Side-chain swaps in a minibinder against a Lactobacillaceae DUF2187 protein

A phenylalanine in a loop, beside a run of strand residues and ringed by polar side chains, marks this site on a DUF2187 domain-containing protein from Lactobacillaceae. Every structure and every effect on binding described here was computed, and none was measured.

Target sequence: METNFQIGDRVACDKFASMSHDFVGSIERIYENSAVVEIIEHHKDDNVAVTDFHNRTVVSLKHMKKITA

Starting binder, 93 residues: NRRREAMQRLAAKISELYEELGSPDRDLDRHMEAVRGGPSSVKEREKLIDAIVDYIDAQRAREGRSPRQRRLIRLMYRLLILLAREAAAMEED

Modelled complex:
């Protein structure tokens, strides 16, 4: 069951498209099916992509999960 | 506006690559035409973002994507970032 997402939530994001590895981010904006995520932790192989996009990516809500302590 | 020009060039390139792949997706074509014409509202940009994400998500389910499909997805990802940044910049308090 999908959890409710809010701006500022810390999320584990599945790799997709330009991101070749899973990563951790913080939700900056939320749309109907996707969110803009500020990338907090990422695999070094994705350094170029992350830098090129100024630490931001768009992630489908289906492919993220809230991180709970 | 350099960001708008970049989005227009990306939309044109995406349309060109999509035509080369022969994959039918009239909704994607309409969205790319909207980008090239300059989307007029934050809501239209948000809908374009969701539509492109849905397209990319469907492509993740496919096995053995061609180099052209991978390049198409990469260009779409770049367009997503520009759309999201423009929408944020256009929101005024």
């Amino acid at each position: 069951m999908e959890t409710n997402f809010q701006i500022g939530d810390r999320v584990a994001c599945d790799k997709f498209a330009s991101m070749s590895h899973d990563f951790v981010g913080s939700i900056e904006r939320i749309y109907e099916n996707s969110a803009v995520v500020e990338i907090i932790e990422h695999h070094k192989d994705d350094n170029v992509a992350v830098t090129d996009f100024h630490n931001r990516t768009v992630v489908s809500l289906k492919h993220m999960k809230k991180i709970t302590a | 506006n350099r960001r708008r020009e970049a989005m227009q060039r990306l939309a044109a390139k995406i349309s060109e690559l999509y035509e080369e792949l022969g994959s039918p997706d009239r909704d994607l074509d309409r969205h790319m035409e909207a980008v090239r014409g300059g989307p007029s509202s934050v809501k239209e940009r948000e809908k374009l973002i969701d539509a492109i994400v849905d397209y990319i998500d469907a492509q993740r389910a496919r096995e053995g994507r061609s180099p052209r499909q991978r390049r198409l997805i990469r260009l779409m990802y770049r367009l997503l970032i520009l759309l999201a940044r423009e929408a944020a910049a256009m929101e005024e308090d």

In the starting model, the binder's helix 3 ran past the target's Y31 to S34, then S60, K62, H63 and that phenylalanine, F16. Helix 4 lay against the target's S18, D52 to H54, T57, V58 and R29. Each design was compared with the parent sequence, meaning the best one up to that point.

1. For D57L, the predicted change in binding was a decrease. The binder's D57, on helix 3, had formed a salt bridge with the target's K62 and a hydrogen bond with H63. Leucine can do neither, which probably explains why the design could not be placed reliably. The parent sequence stayed.

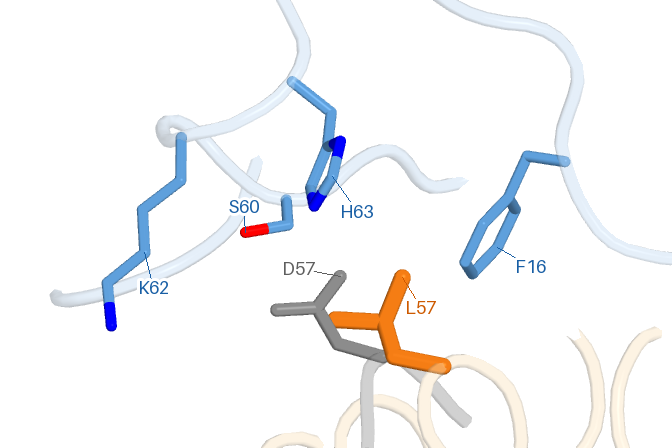
D57L near the target's F16, S60, K62 and H63, with the old side chain gray, the new one orange and target residues blue. Each close-up shows one of several predicted models, with close polar atoms joined by dashes; a bond that most other predictions lack is treated as absent in the text.

2. Binding of the V53I+D54S design seemed weaker than the parent's in the model. On helix 3, isoleucine kept valine's contacts with the target's S34 and S60 and also reached V58, while serine gave up aspartate's glancing contact with the target's N33. These small shifts did not explain the decline, and neither swap was kept.

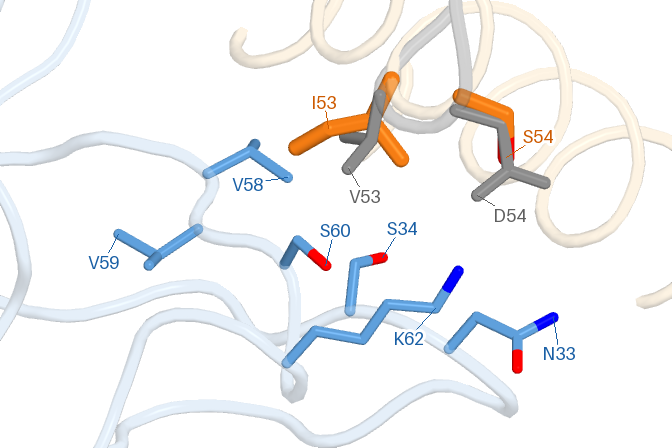
V53I+D54S beside the target's N33, S34, V58 and S60.

3. The computed consequence of E46D+V53G+R74Y was greatly weakened binding, with no dependable placement, and the design was dropped. The binder's E46 had rested on the target's Y31, V53 on S34 and S60, and R74 had grazed S18. Glycine removes a side chain and destabilizes helices, making it a plausible cause, though the swaps could not be separated.

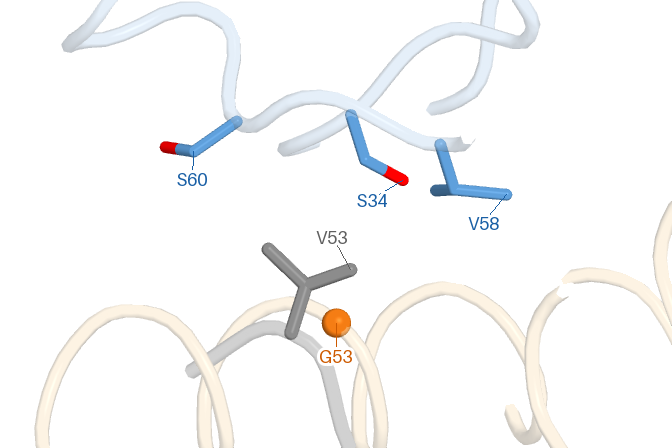
V53G, with the variant laid onto the earlier design's pose, near the target's S34, V58 and S60.

4. E46Q brought essentially no change in predicted binding. Glutamine lay against the target's Y31 as glutamate had, suggesting that this helix 3 contact did not need a charge. The parent sequence was retained.

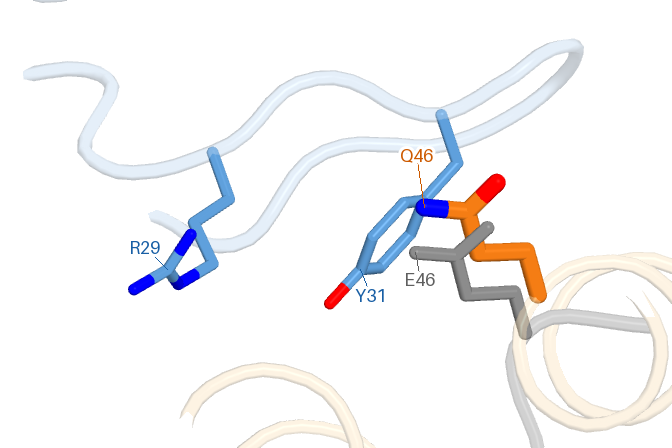
E46Q near the target's R29 and Y31.

5. Modelled binding for R60Q+R78H+E91W seemed level with the parent's, and the swaps were not adopted. Glutamine traded arginine's hydrogen bond to the target's K15 backbone for one to A17, and left F16 and H63. On helix 4, the binder's R78 and E91 lost their salt bridges to the target's D52 and R29. Those pairs may have been worth little, as is common when charges are exposed to water.

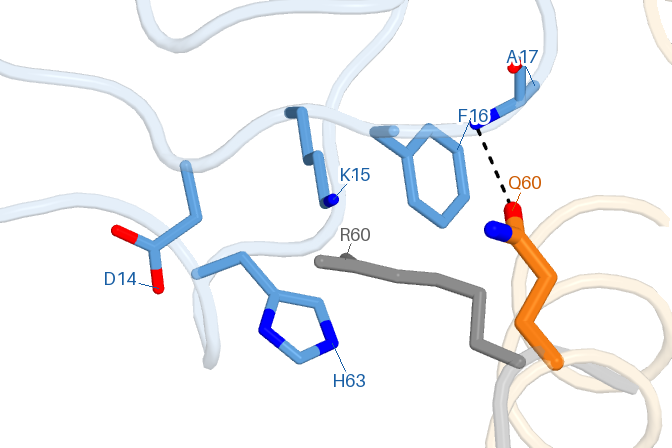
R60Q beside the target's K15, F16, A17 and H63.

6. Y77H was predicted to strengthen binding. On helix 4, tyrosine had touched the target's F16, S18 and F53 and hydrogen-bonded to T57. Histidine exchanged F16 for A17, kept the rest, and added hydrogen bonds to the side chain and backbone of S18. A smaller ring that can both donate and accept hydrogen bonds apparently suited this partly polar spot. This design became the parent sequence.

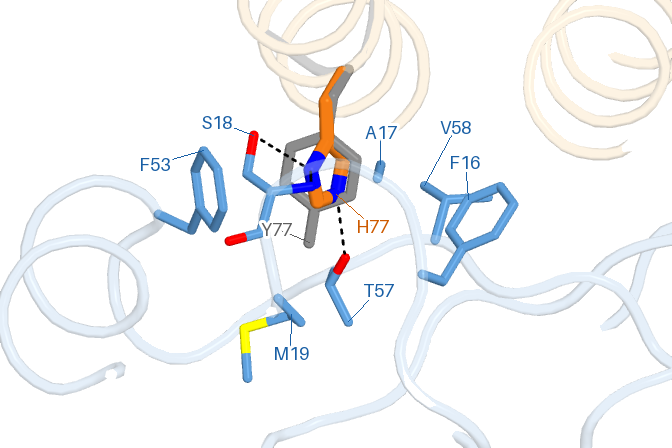
Y77H among the target's F16, A17, S18, F53 and T57.

7. With V53I+R74E, the expected change in binding was negligible. Isoleucine lay against the target's F16 and S60, where valine had met S34 and S60. The new glutamate on helix 4 sat near the target's D52, a like charge, with no evident net cost. Isoleucine thus looked tolerable at this position, but the parent sequence stayed.

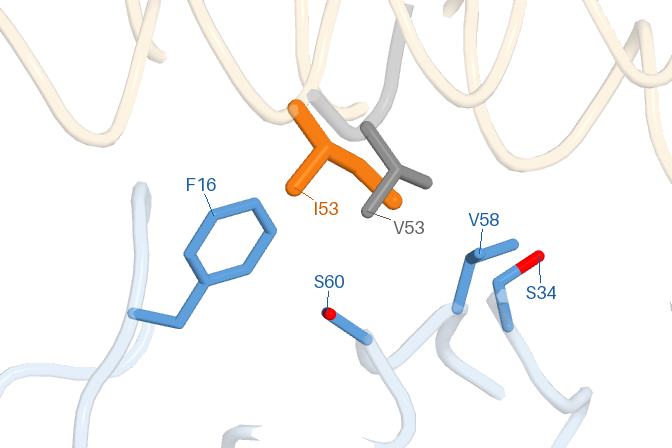
V53I near the target's F16, S34, V58 and S60.

8. The D50N+D54A design seemed to bind about as well as the parent in the model. The binder's D50 had hydrogen-bonded to the target's backbone from E32 to S34, while sitting close to E32's negative charge. Asparagine bonded to E32 and N33 instead, perhaps offsetting the lost bonds by relieving that repulsion. Alanine brushed the target's N33, as aspartate had. Neither swap was kept.

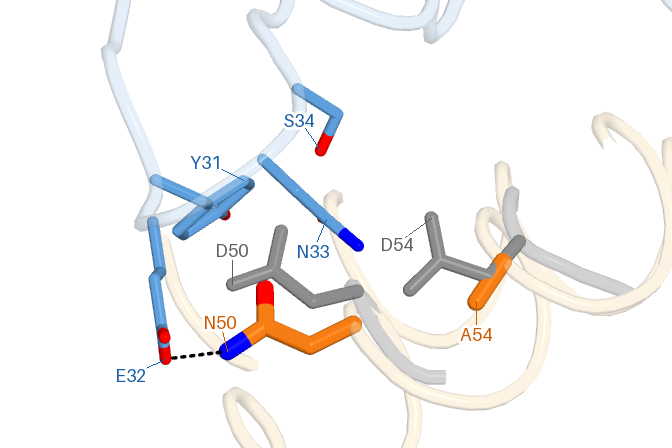
D50N+D54A beside the target's Y31, E32, N33 and S34.

9. V42S preserved binding, by the prediction. Neither valine nor serine at this helix 3 position made a lasting contact with the target, so there was presumably little to gain or lose. The parent sequence was unchanged.

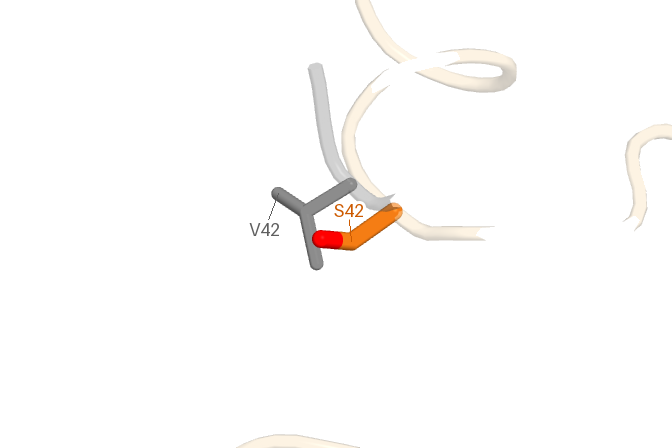
V42S, with no target residue close enough to be drawn.

10. For I49M+H77L, predicted binding decreased. Methionine kept isoleucine's contact with the target's Y31. Leucine touched the target's A17, F53 and V58 but could not reproduce histidine's hydrogen bonds to S18 and T57, and the binder's D50 also lost bonds to the target's N33 and S34. The missing polar contacts were a likely cause, though neither swap was tested alone. Both were discarded.

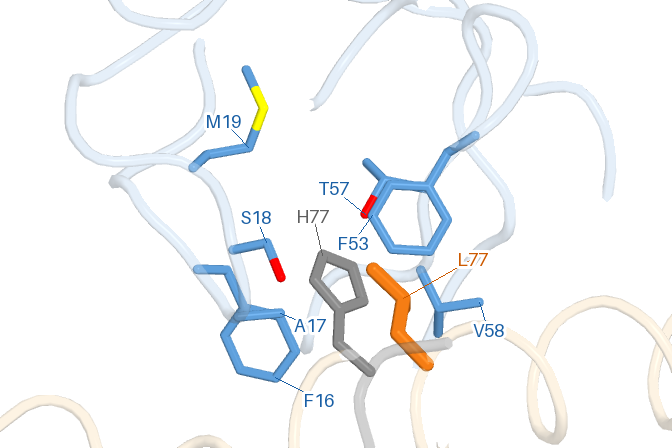
H77L among the target's A17, S18, F53, T57 and V58.

11. Computed binding for D57L+H77W seemed far weaker than the parent's, and the design was rejected with no reliable docking arrangement. Leucine removed the binder's hydrogen bond to the target's H63, and tryptophan put a bulky ring where histidine had bonded to S18 and T57. Since D57L had already been unfavorable alone, tryptophan's share was uncertain.

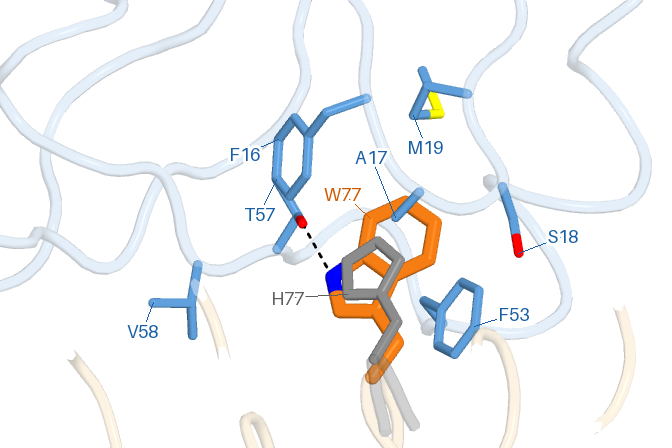
H77W among the target's F16, A17, S18, F53 and T57.

12. The predicted consequence of I56T+H77Y+L80F was much weaker binding, again without a trustworthy placement. The binder's I56 had rested on the target's F16 and A17, and L80 on V58. Threonine made that patch more polar, while two larger rings on helix 4 may have crowded it. Tyrosine had fitted in the starting design, so it was unlikely to be the whole explanation. The parent sequence stood.

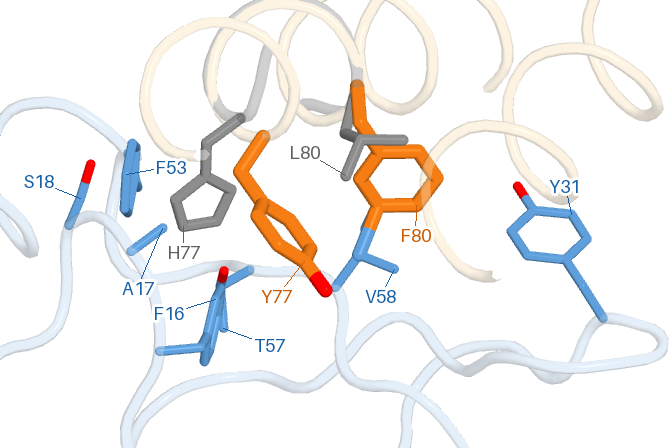
H77Y+L80F near the target's F16, S18, F53, T57 and V58.

13. R60M+L80A+R85I gave an increase in predicted binding. Methionine surrendered arginine's hydrogen bonds to the target's K15 backbone and H63, and settled against F16 and A17. Alanine only grazed the target's V58, and isoleucine lost arginine's contacts with F53 and H54. Meanwhile, the binder's H77 gained a hydrogen bond to the target's V58 backbone, and I81 reached the same residue. Nonpolar cover for the target's F16 and a closer seating of helix 4 could both have helped, but no swap was isolated. All three entered the parent sequence.

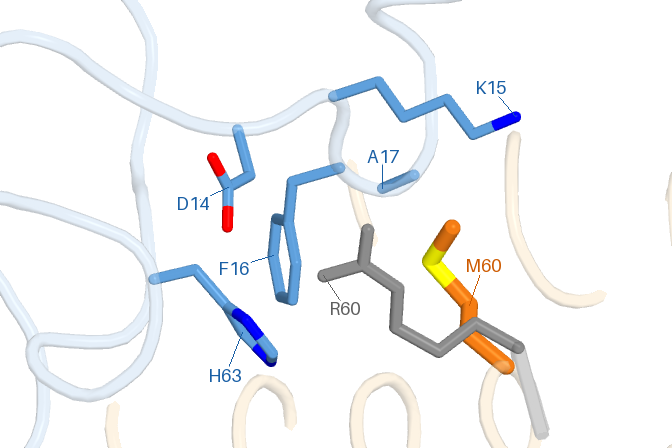
R60M beside the target's K15, F16, A17 and H63.

14. Modelled binding for E46D+A88I seemed stronger than the parent's. Aspartate kept the contact with the target's Y31. On helix 4, isoleucine lay against the target's E28 and R29, where alanine had hardly reached R29, and the binder's A84 and I85 picked up the target's V36 and R56. The larger side chain plausibly used the nonpolar stems of those charged residues, though credit belonged to the pair. Both swaps were carried forward.

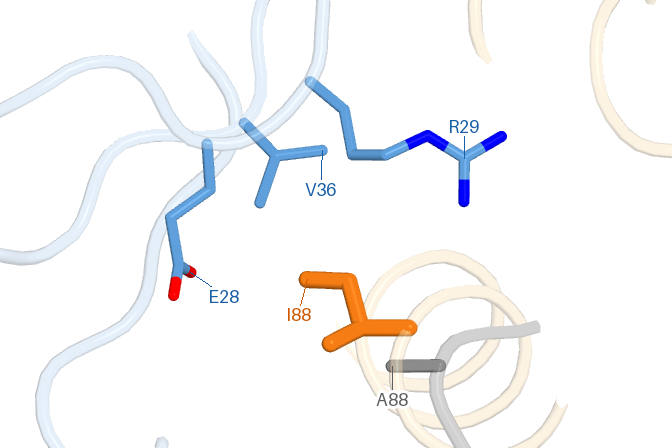
A88I near the target's E28, R29 and V36.

15. V53L+I85M weakened binding in the prediction. Leucine kept valine's contacts with the target's F16 and S34 but traded S60 for V58 and V59, while methionine shifted from the target's R56 to H54. The binder's D54, I56 and A84 lost contact with the target's N33, A17 and V36, respectively, hinting that the longer side chains had unsettled both helices. The parent sequence was kept.

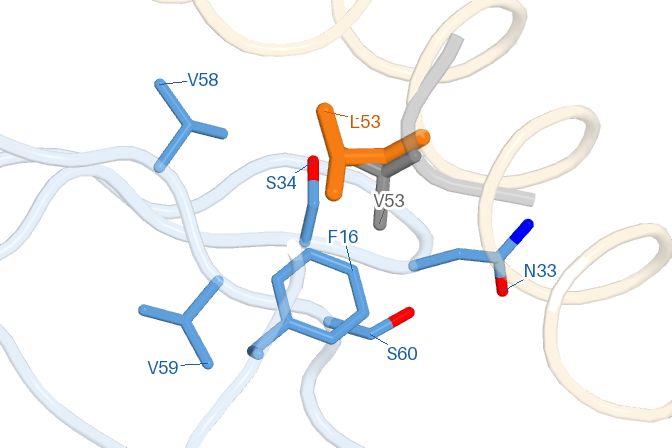
V53L among the target's F16, S34, V58, V59 and S60.

16. For A11G+I52S+I56V, the computed change was a large decrease in binding, and no convincing complex emerged. The binder's A11, on helix 1, and I52, on helix 3, had made no consistent target contact, so glycine and serine may have undermined the binder's own fold. Valine also shortened the side chain that had met the target's F16 and A17. None of the swaps was retained.

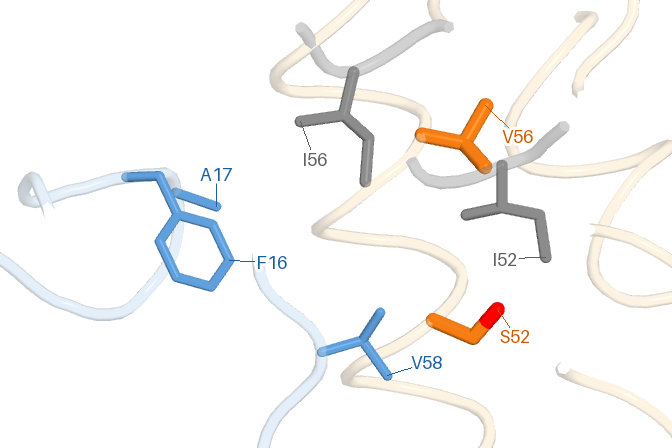
I56V+I52S near the target's F16, A17 and V58.

17. Predicted binding for E91D seemed level with the parent's. On helix 4, aspartate kept the salt bridge to the target's R29 but lost glutamate's close packing against it, so side-chain length appeared to matter little here. Glutamate stayed.

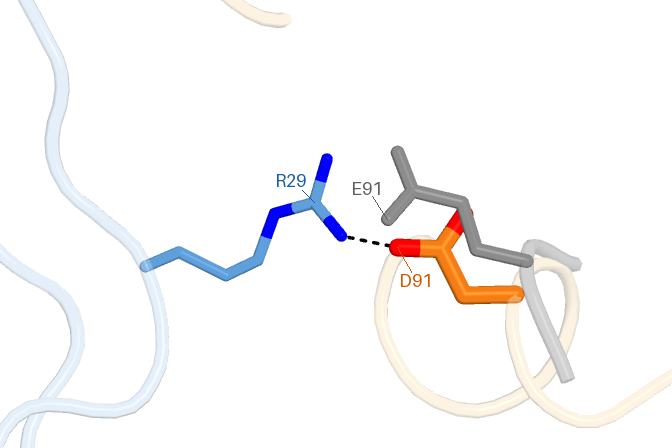
E91D beside the target's R29.

The best design overall was design 14, carrying E46D+R60M+Y77H+L80A+R85I+A88I. It had a confidently modelled interface and was predicted to bind far better than the start.

Final sequence: NRRREAMQRLAAKISELYEELGSPDRDLDRHMEAVRGGPSSVKERDKLIDAIVDYIDAQMAREGRSPRQRRLIRLMHRLAILLAIEAIAMEED

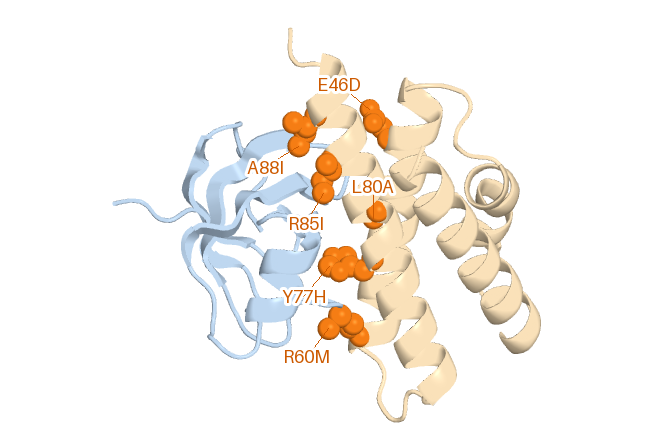
The whole final complex, with the target pale blue, the binder pale orange and side chains that differ from the start as orange spheres.

For this target, the predictions favored two polar anchors with nonpolar packing between them. The best-supported binder positions were 57, with aspartate facing the target's K62 and H63, and 77, with histidine bonding to the target's S18, T57 and V58 backbone. The binder's V53, I56 and M60 covered the target's F16, while I81 met F53, T57 and V58, with a small alanine beside it at binder position 80. Isoleucines at binder positions 85 and 88 extended the interface to the target's R56, E28 and R29. Apart from the two anchors, most of these preferences rested on combined swaps or modelled contacts alone.

The predictions were more permissive at binder position 46, against the target's Y31, at 50, where a hydrogen-bonding side chain met the target's E32 and N33, and at the salt bridges from binder positions 78 and 91. They argued against leucine at binder position 57 and, less directly, against leucine or larger rings at 77, glycine or leucine at 53, a smaller residue at 56, and glycine or serine in place of nonpolar residues that may hold the helices together.